Engineer: The target is a bacterial MarR family transcriptional regulator.

Target sequence: MKIEDEIKGRFRSEYNKGLINLIFTTNRLHNQFMKELKKYELSPQMYNILRVLRGFRPVPCSIAFLKERMLDQSSDVSRIIDNLLSKKLIIRSENKDDRRQKDIEITDLALELLVQIDDTERNLDALLKNLDEQEIKTLNYLLDKIRD

Starting minibinder: GRFEIIVRKIAYEAGASPEDARELLRIARSYPDTEENEDRVMELVADYLVRKVGMDADEARELVDRVFLPPPLFFAGPRAQRRWLRRARRR

A model of the two together, with the target as the first chain:
Amino acid sequence: MKIEDEIKGRFRSEYNKGLINLIFTTNRLHNQFMKELKKYELSPQMYNILRVLRGFRPVPCSIAFLKERMLDQSSDVSRIIDNLLSKKLIIRSENKDDRRQKDIEITDLALELLVQIDDTERNLDALLKNLDEQEIKTLNYLLDKIRD
Amino acid sequence: GRFEIIVRKIAYEAGASPEDARELLRIARSYPDTEENEDRVMELVADYLVRKVGMDADEARELVDRVFLPPPLFFAGPRAQRRWLRRARRR
């Protein structure tokens, strides 16, 4: 599908068309992934917290650590933690060294869920597999060049 | 703090002894959590892994880089974005 089929009107230049193509394609891939998260009843914030917890296993994470890693300026991390607890995707316990601190850890149920979602991310790669090896290498090169 | 959680993970990945894990935590606790101190803590932790834990230098640097730097998430917050930008400027 060509971008001209999706966008009514004229492009000012090939640079304008390139910018719109990047935004449109990124949004399409993003929306596909968000649709998958909704099937699992996960918000992007919940998903991000689970990925951080998985990445730090077996070290428990504090709410302050999760807030710093995941959510921009959000005060909602405690509410997101409560939602994850209710879904049995995390456990919360007291820190042995500081009982005022809560330790957050991911459950096996959530690890299995993330495996399914990781498979969906790999399936998104298929959207690029109508590009041959040289074409995808060129795309990576050009994207890197844009950020130079 | 953040450095303590990070170095606990590093100690686990490196198979550090309890004594080495405690010294890594001492390093983490010695520096306030600022961008400038992050680089210093990363260097000190990598050096400790090589000199005291006996880890290969490239392996130690890879481990430290991987655990300190957040995974590349599509919706990373401003703090993660600043860490990305700082890494780009170092290179």
């Amino acid at each position: 599908m060509k971008i001209e089929d999706e966008i009514k009107g004229r492009f000012r230049s090939e640079y304008n068309k390139g910018l719109i193509n990047l935004i449109f394609t990124t949004n399409r891939l993003h929306n596909q992934f968000m649709k998958e998260l909704k099937k699992y009843e996960l918000s992007p914030q919940m998903y991000n917290i689970l990925r951080v917890l998985r990445g730090f296993r077996p070290v428990p994470c504090s709410i302050a650590f999760l807030k710093e890693r995941m959510l921009d300026q959000s005060s909602d991390v405690s509410r997101i933690i409560d939602n994850l607890l209710s879904k049995k995707l995390i456990i919360r316990s007291e820190n042995k060294d500081d009982r005022r601190q809560k330790d957050i850890e991911i459950t096996d149920l959530a690890l299995e869920l993330l495996v399914q979602i990781d498979d969906t991310e790999r399936n998104l790669d298929a959207l690029l597999k109508n590009l041959d090896e040289q074409e995808i290498k060129t795309l990576n090169y050009l994207l890197d060049k844009i950020r130079d | 703090g953040r450095f303590e959680i990070i170095v606990r993970k590093i100690a686990y990945e490196a198979g550090a002894s309890p004594e080495d894990a405690r010294e890594l935590l001492r390093i983490a606790r010695s520096y306030p959590d600022t961008e400038e101190n992050e680089d210093r803590v990363m260097e000190l932790v990598a050096d400790y892994l090589v000199r005291k834990v006996g880890m290969d230098a490239d392996e130690a640097r890879e481990l430290v880089d991987r655990v300190f730097l957040p995974p590349p998430l599509f919706f990373a917050g401003p703090r993660a974005q600043r860490r990305w930008l700082r890494r780009a400027r170092r290179r």

Analyst: Every structure and every effect on binding discussed here is a computer prediction, not a measurement.

Engineer: What happens with I to M at position 5, in the binder's first helix?

Analyst: It ranks lower than the starting design. I5 rests against the target's F56, C61 and F65, while methionine keeps C61 and F65 but loses F56. Both side chains are nonpolar, so shape is the likely issue: compact, branched isoleucine seems to fit this patch better than a long, flexible chain.

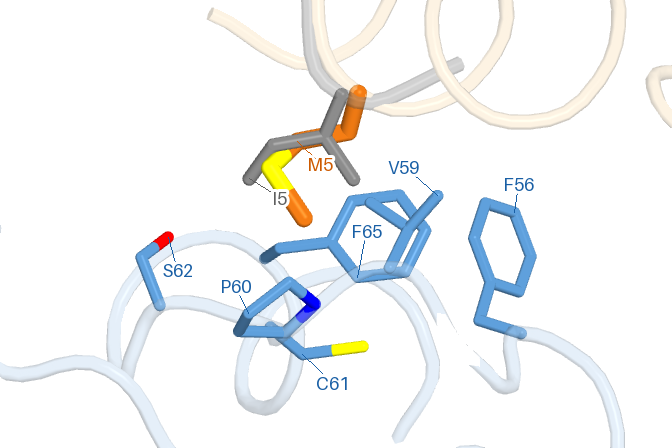
I to M at binder position 5 near target F56, C61 and F65, with the old side chain in gray, the new one in orange and target residues in blue. In every panel, a dashed line is a polar contact in that particular model; only those that persist from model to model count as bonds in the text.

Engineer: And K to L at position 9, a turn along the same helix?

Analyst: That comes out far behind in the prediction. The binder's K9 hydrogen bonds to the backbone of target G55 and R57 and lies against F56. With leucine, no reliable binding arrangement emerges. Leucine offers a greasy surface but no side-chain hydrogen bond donor, which suggests that lysine's amino tip matters.

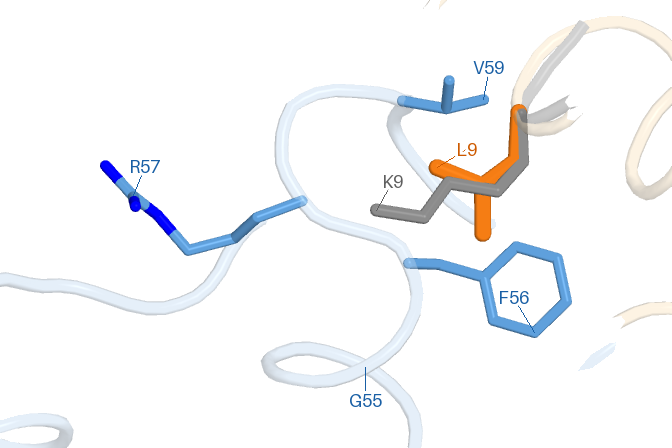
K to L at position 9, with the variant laid onto the earlier design's pose beside target G55, F56, R57 and V59.

Engineer: What about K to A at position 9?

Analyst: It also underperforms in silico by a wide margin, again without a dependable pose. Alanine is small and suits a helix, so crowding is an unlikely explanation. The simpler inference is that it lacks lysine's reach and its bonds to the target backbone.

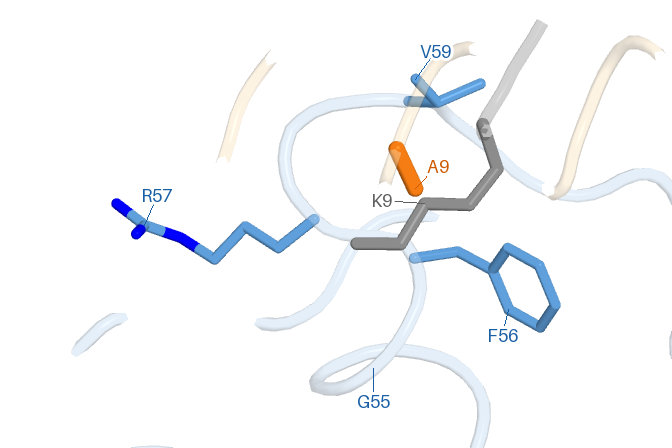
K to A at position 9, near target G55, F56, R57 and V59.

Engineer: How does Y to A at position 12 fare?

Analyst: It ranks lower. Y12, farther along the first helix, leans on the target's P58, and alanine only grazes that residue. Aromatic rings stack well against proline, so the lost surface probably accounts for the drop. The binder's F75 picks up a contact with target Y47, but the variant still trails.

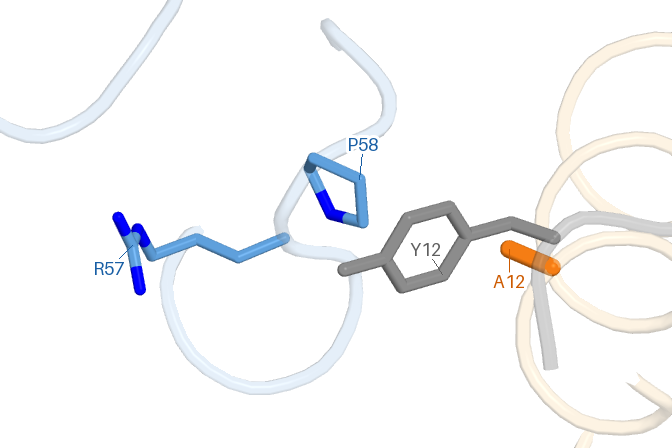
Y to A at position 12, beside target R57 and P58.

Engineer: Back at position 5, what does I to T do?

Analyst: It comes out behind in the prediction. Threonine keeps isoleucine's contacts with target F56, C61 and F65 and adds hydrogen bonds to the side chain and backbone of S62. Elsewhere, binder K9 touches target V59, binder R29 forms a salt bridge with target D97, and binder G77 makes a backbone hydrogen bond with target L71. Those gains don't explain a loss. One possibility is that a smaller, polar side chain covers this nonpolar patch less well.

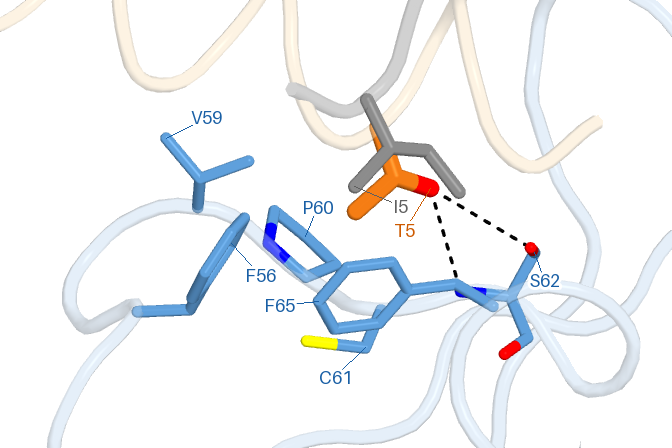
I to T at position 5, among target F56, C61, S62 and F65.

Engineer: What comes of K to P at position 9?

Analyst: The variant ranks far lower, and the prediction cannot place it on the target with confidence. Proline can disrupt a helix, but leucine and alanine suit helices and show the same collapse. All of them remove lysine's hydrogen bonds to target G55 and R57, which is the likeliest shared cause. The starting sequence remains the working design.

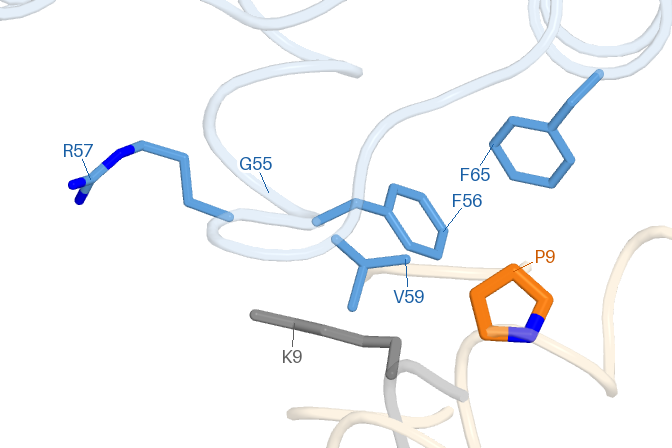
K to P at position 9, near target G55, F56, R57 and F65.

Engineer: Take R to A at position 22 together with R to N at position 79.

Analyst: The pair outperforms the starting sequence in silico and becomes the working design. Position 22, in the second helix, has no lasting contact with the target before or after. In the fifth helix, R79 gives up a salt bridge with target E68, and the asparagine merely brushes target D72. The contacts don't account for the gain, and neither change can be credited alone.

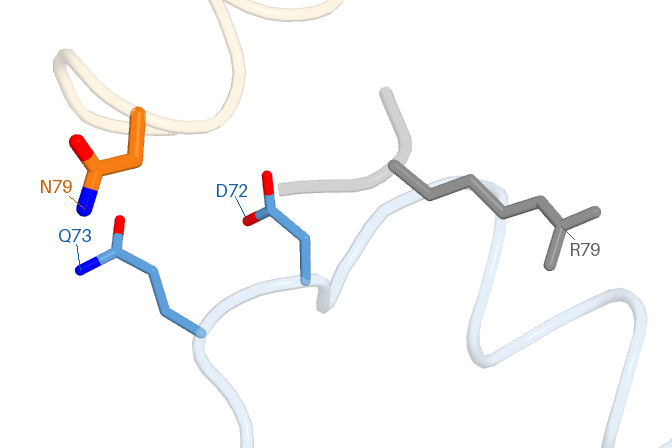
R to N at position 79 near target D72 and Q73, with the old binder laid onto the new pose.

Engineer: How about V to E at position 67 with F to E at position 68, both in the fourth helix?

Analyst: That falls far behind the working design in the prediction. The binder's V67 sits against target F56, and both V67 and F68 make backbone hydrogen bonds to target R69. In the variant the binder shifts: position 67 loses steady contact, and the glutamate at 68 lies against F56. Binder R2 gains a salt bridge with the target's E68, while binder F75 loses target F33. Charged groups probably suit the surroundings of the F56 ring poorly, though the two changes can't be separated.

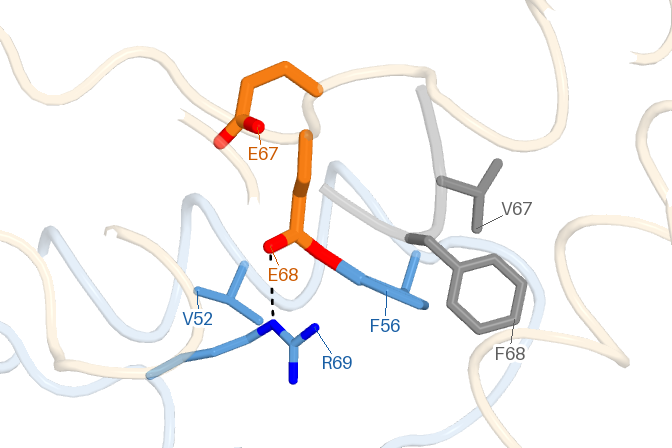
V to E at position 67 and F to E at position 68 near target V52, F56 and R69, with the old binder laid onto the new pose.

Engineer: And V to I at position 67, combined with N to R at position 79?

Analyst: It ranks about level, so the working design keeps V67 and N79. Isoleucine preserves valine's contact with target F56 and its backbone bond to R69, as might be expected of a similar branched, nonpolar residue. At 79, the faint touch on target D72 goes, and arginine finds no steady partner. Restoring arginine has no evident cost in this pairing, another reason not to credit the earlier gain to asparagine alone.

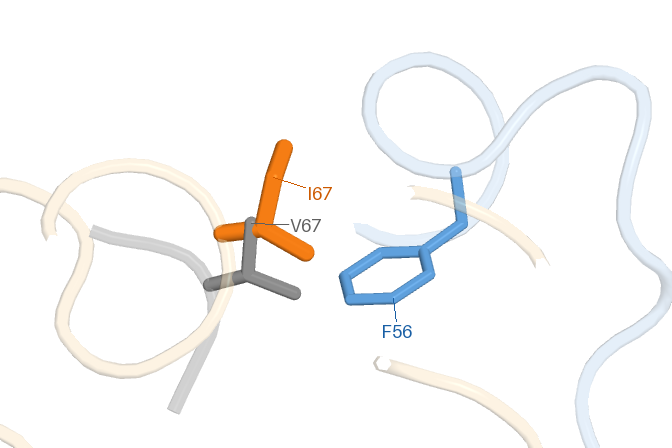
V to I at position 67, beside target F56.

Engineer: What does R to E at position 66 do?

Analyst: The prediction is essentially unchanged, and R66 stays. This fourth-helix position is next to the binder's V67, yet neither arginine nor glutamate holds a contact with the target. That probably explains why reversing the charge matters so little.

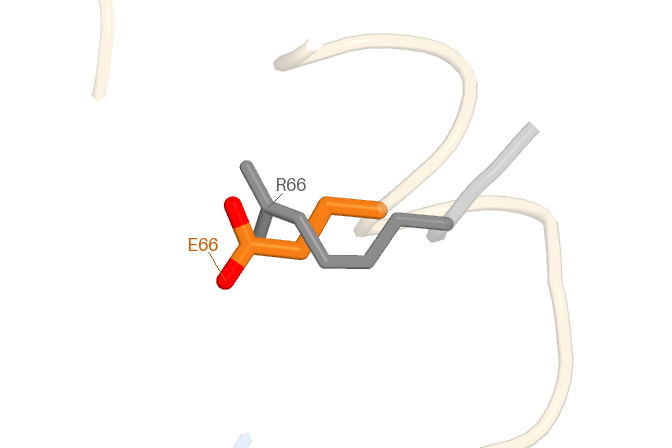
R to E at position 66, with no target residue close enough to be drawn.

Engineer: What about W to A at position 84, in the fifth helix?

Analyst: It performs about the same in silico and isn't carried forward. Neither the tryptophan nor the alanine engages the target steadily, so even this large loss of bulk appears to leave the interface with what it needs.

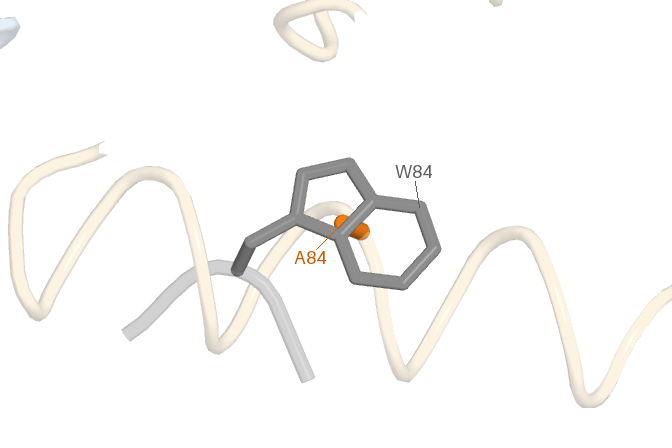
W to A at position 84, with no target residue near enough to show.

Engineer: How does R to F at position 2 compare?

Analyst: It comes out roughly even, so R2 remains. At the start of the first helix, arginine lies against target F65 and E68, and phenylalanine touches the same residues, although the pose moves. Either a long side chain or a ring seems able to cover that surface, with little need for a positive charge.

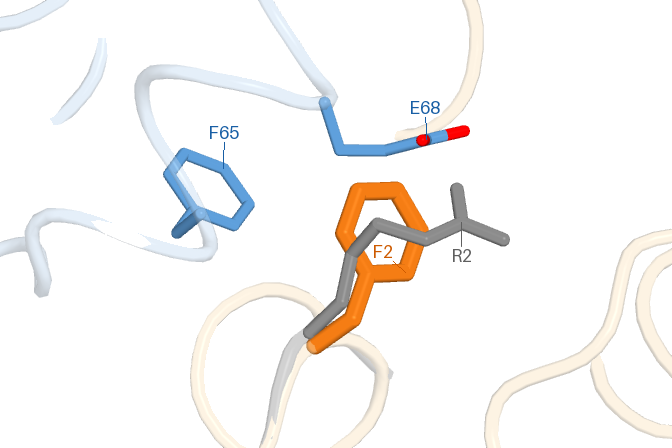
R to F at position 2, beside target F65 and E68.

Engineer: What happens with I to Y at position 5 plus Y to W at position 12?

Analyst: The variant underperforms heavily in silico. Tyrosine at 5 keeps target C61 and F65, reaches P60 and S62, and hydrogen bonds to Q101, but loses F56. Tryptophan at 12 rests on target P58, as tyrosine does. A poor fit for the bulky ring at 5 would agree with that position's apparent preference for a compact nonpolar residue, but the tryptophan could contribute too.

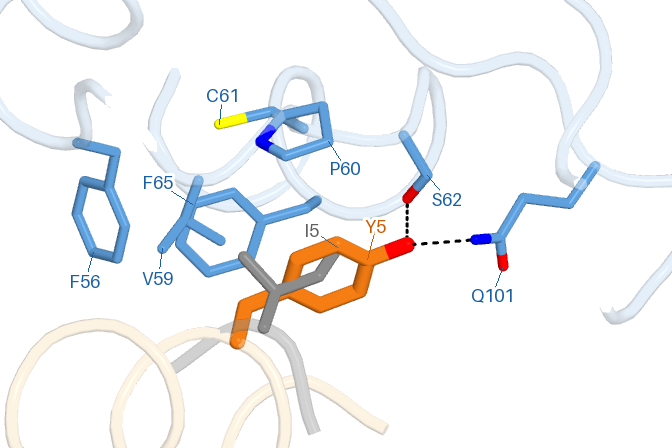
I to Y at position 5, with target F56, P60, C61, S62, F65 and Q101.

Engineer: And F to I at position 68 of the binder?

Analyst: It ties, more or less, with the working design, which keeps F68. The backbone hydrogen bond from this position to target R69 fades to a light touch, and the neighbouring one from binder V67 disappears. This suggests that neither those bonds nor the aromatic ring at 68 is essential.

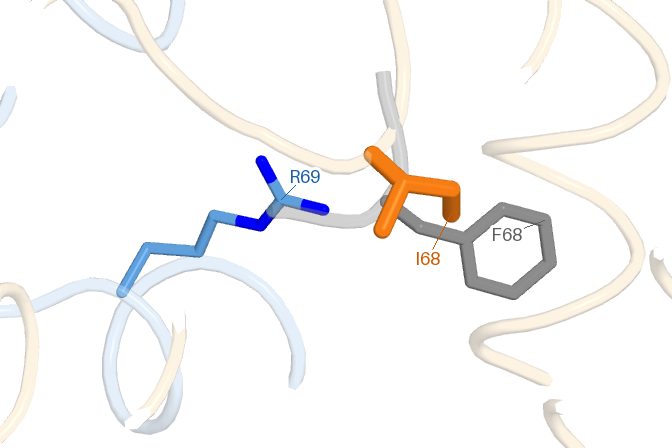
F to I at position 68, near target R69.

Engineer: What is the outcome of L to G at position 73, in the loop before the fifth helix?

Analyst: It ranks higher, and G73 joins the working design. By this stage L73 only skims target N48, R51 and M70, and glycine keeps just a faint contact with R51. No new interaction explains the gain. Leucine may have been contributing little, while glycine's backbone freedom could help the loop settle its neighbouring F74 and F75 against the target.

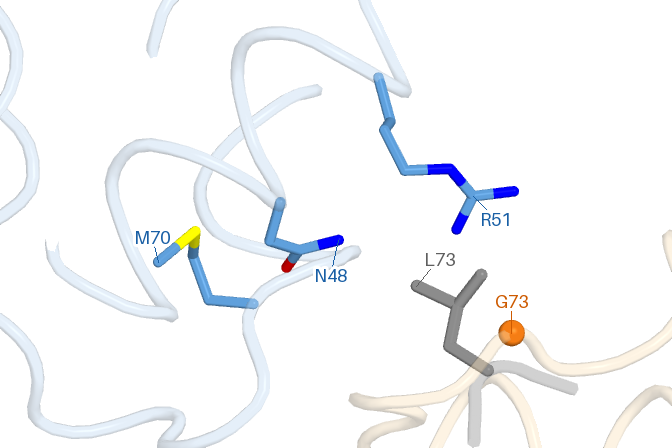
L to G at position 73, near target N48, R51 and M70.

Engineer: How about R to E at position 29 together with F to M at position 74?

Analyst: The prediction hardly moves, and neither change is kept. In the second helix, binder R29 has only a marginal contact with target D97, and glutamate has no steady one. In the loop, F74 lies against target H30 and F33, whereas methionine lies against F33 and L124. One sizeable nonpolar side chain may substitute for another here, though the paired changes could also offset each other.

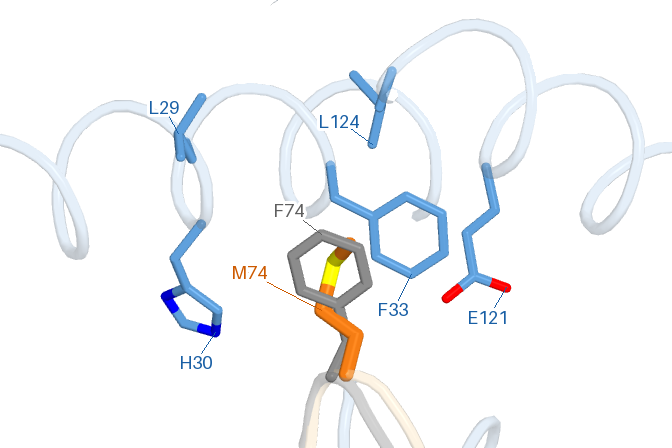
F to M at position 74, among target L29, H30, F33, E121 and L124.

Engineer: What does A to E at position 80, in the fifth helix, do?

Analyst: It comes out ahead in the prediction, so the working design takes E80. Alanine has no steady target contact, and glutamate just reaches target N48 and R69. A negative charge near that arginine, on a helix rich in arginines itself, may be favourable. The contacts are too faint to establish that as the reason.

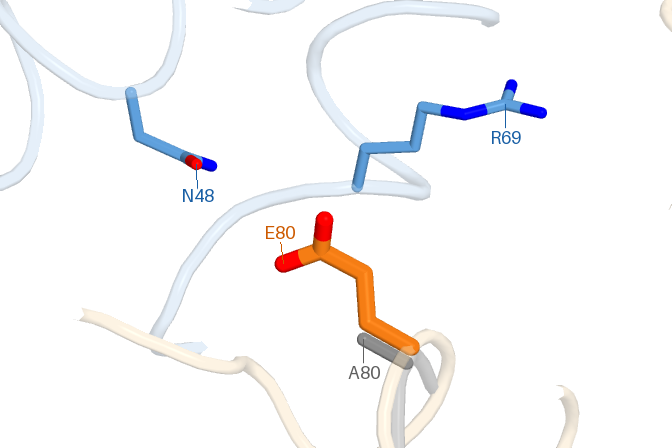
A to E at position 80, near target N48 and R69.

Engineer: And R to L at position 83, a turn farther on?

Analyst: That ranks lower, and R83 stays. The arginine forms a salt bridge with target E68, although it also sits near the like charge of target R69. Leucine loses the bridge and only brushes R69, and binder N79 loses its hydrogen bond to E68. Binder V67 regains a backbone bond to R69 and binder P70 settles against that residue, but the polar contacts with E68 appear to be worth more.

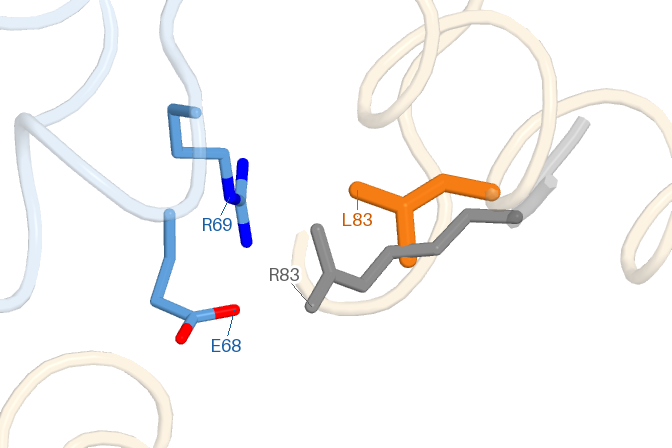
R to L at position 83, beside target E68 and R69.

Engineer: Which design is best overall?

Analyst: The one carrying R to A at position 22, L to G at position 73, R to N at position 79 and A to E at position 80. It ranks far higher than the start, and its interface is predicted with confidence.

Final sequence: GRFEIIVRKIAYEAGASPEDAAELLRIARSYPDTEENEDRVMELVADYLVRKVGMDADEARELVDRVFLPPPGFFAGPNEQRRWLRRARRR

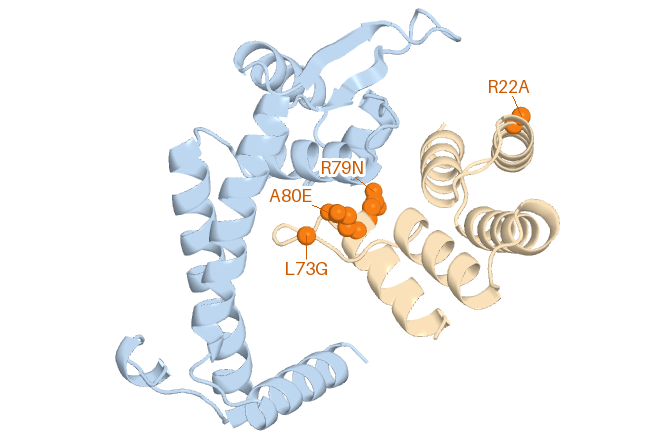
The whole final complex, with the target in pale blue, the binder in pale orange and side chains that differ from the start as orange spheres.

Engineer: So what does this target want from a binder?

Analyst: The predictions favor a first helix fitted along the target's stretch from G55 to F65. That means lysine at binder position 9 for the backbone of G55 and R57, compact nonpolar isoleucine at 5 for F56, C61 and F65, and an aromatic ring at 12 for P58. Binder I6 and V67 add nonpolar cover on F56.

In the final model, the binder's loop supplies another nonpolar contact area. F74 meets target L29, H30, F33 and L124, while F75 spreads across H30, F33, M34, L37, P44, Y47 and L71, though no variant tests position 75. Glycine is favored at 73. On the fifth helix, the predictions favor glutamate at 80 and arginine at 83, with R83 and N79 both bonding to target E68. Binder positions 2, 66 and 84 tolerate the changes tried.

The predictions argue against replacing K9, putting a flexible or polar residue at 5, stripping the ring from 12, placing glutamates at both 67 and 68, or giving up the salt bridge at 83. Extra hydrogen bonds alone don't guarantee a higher rank.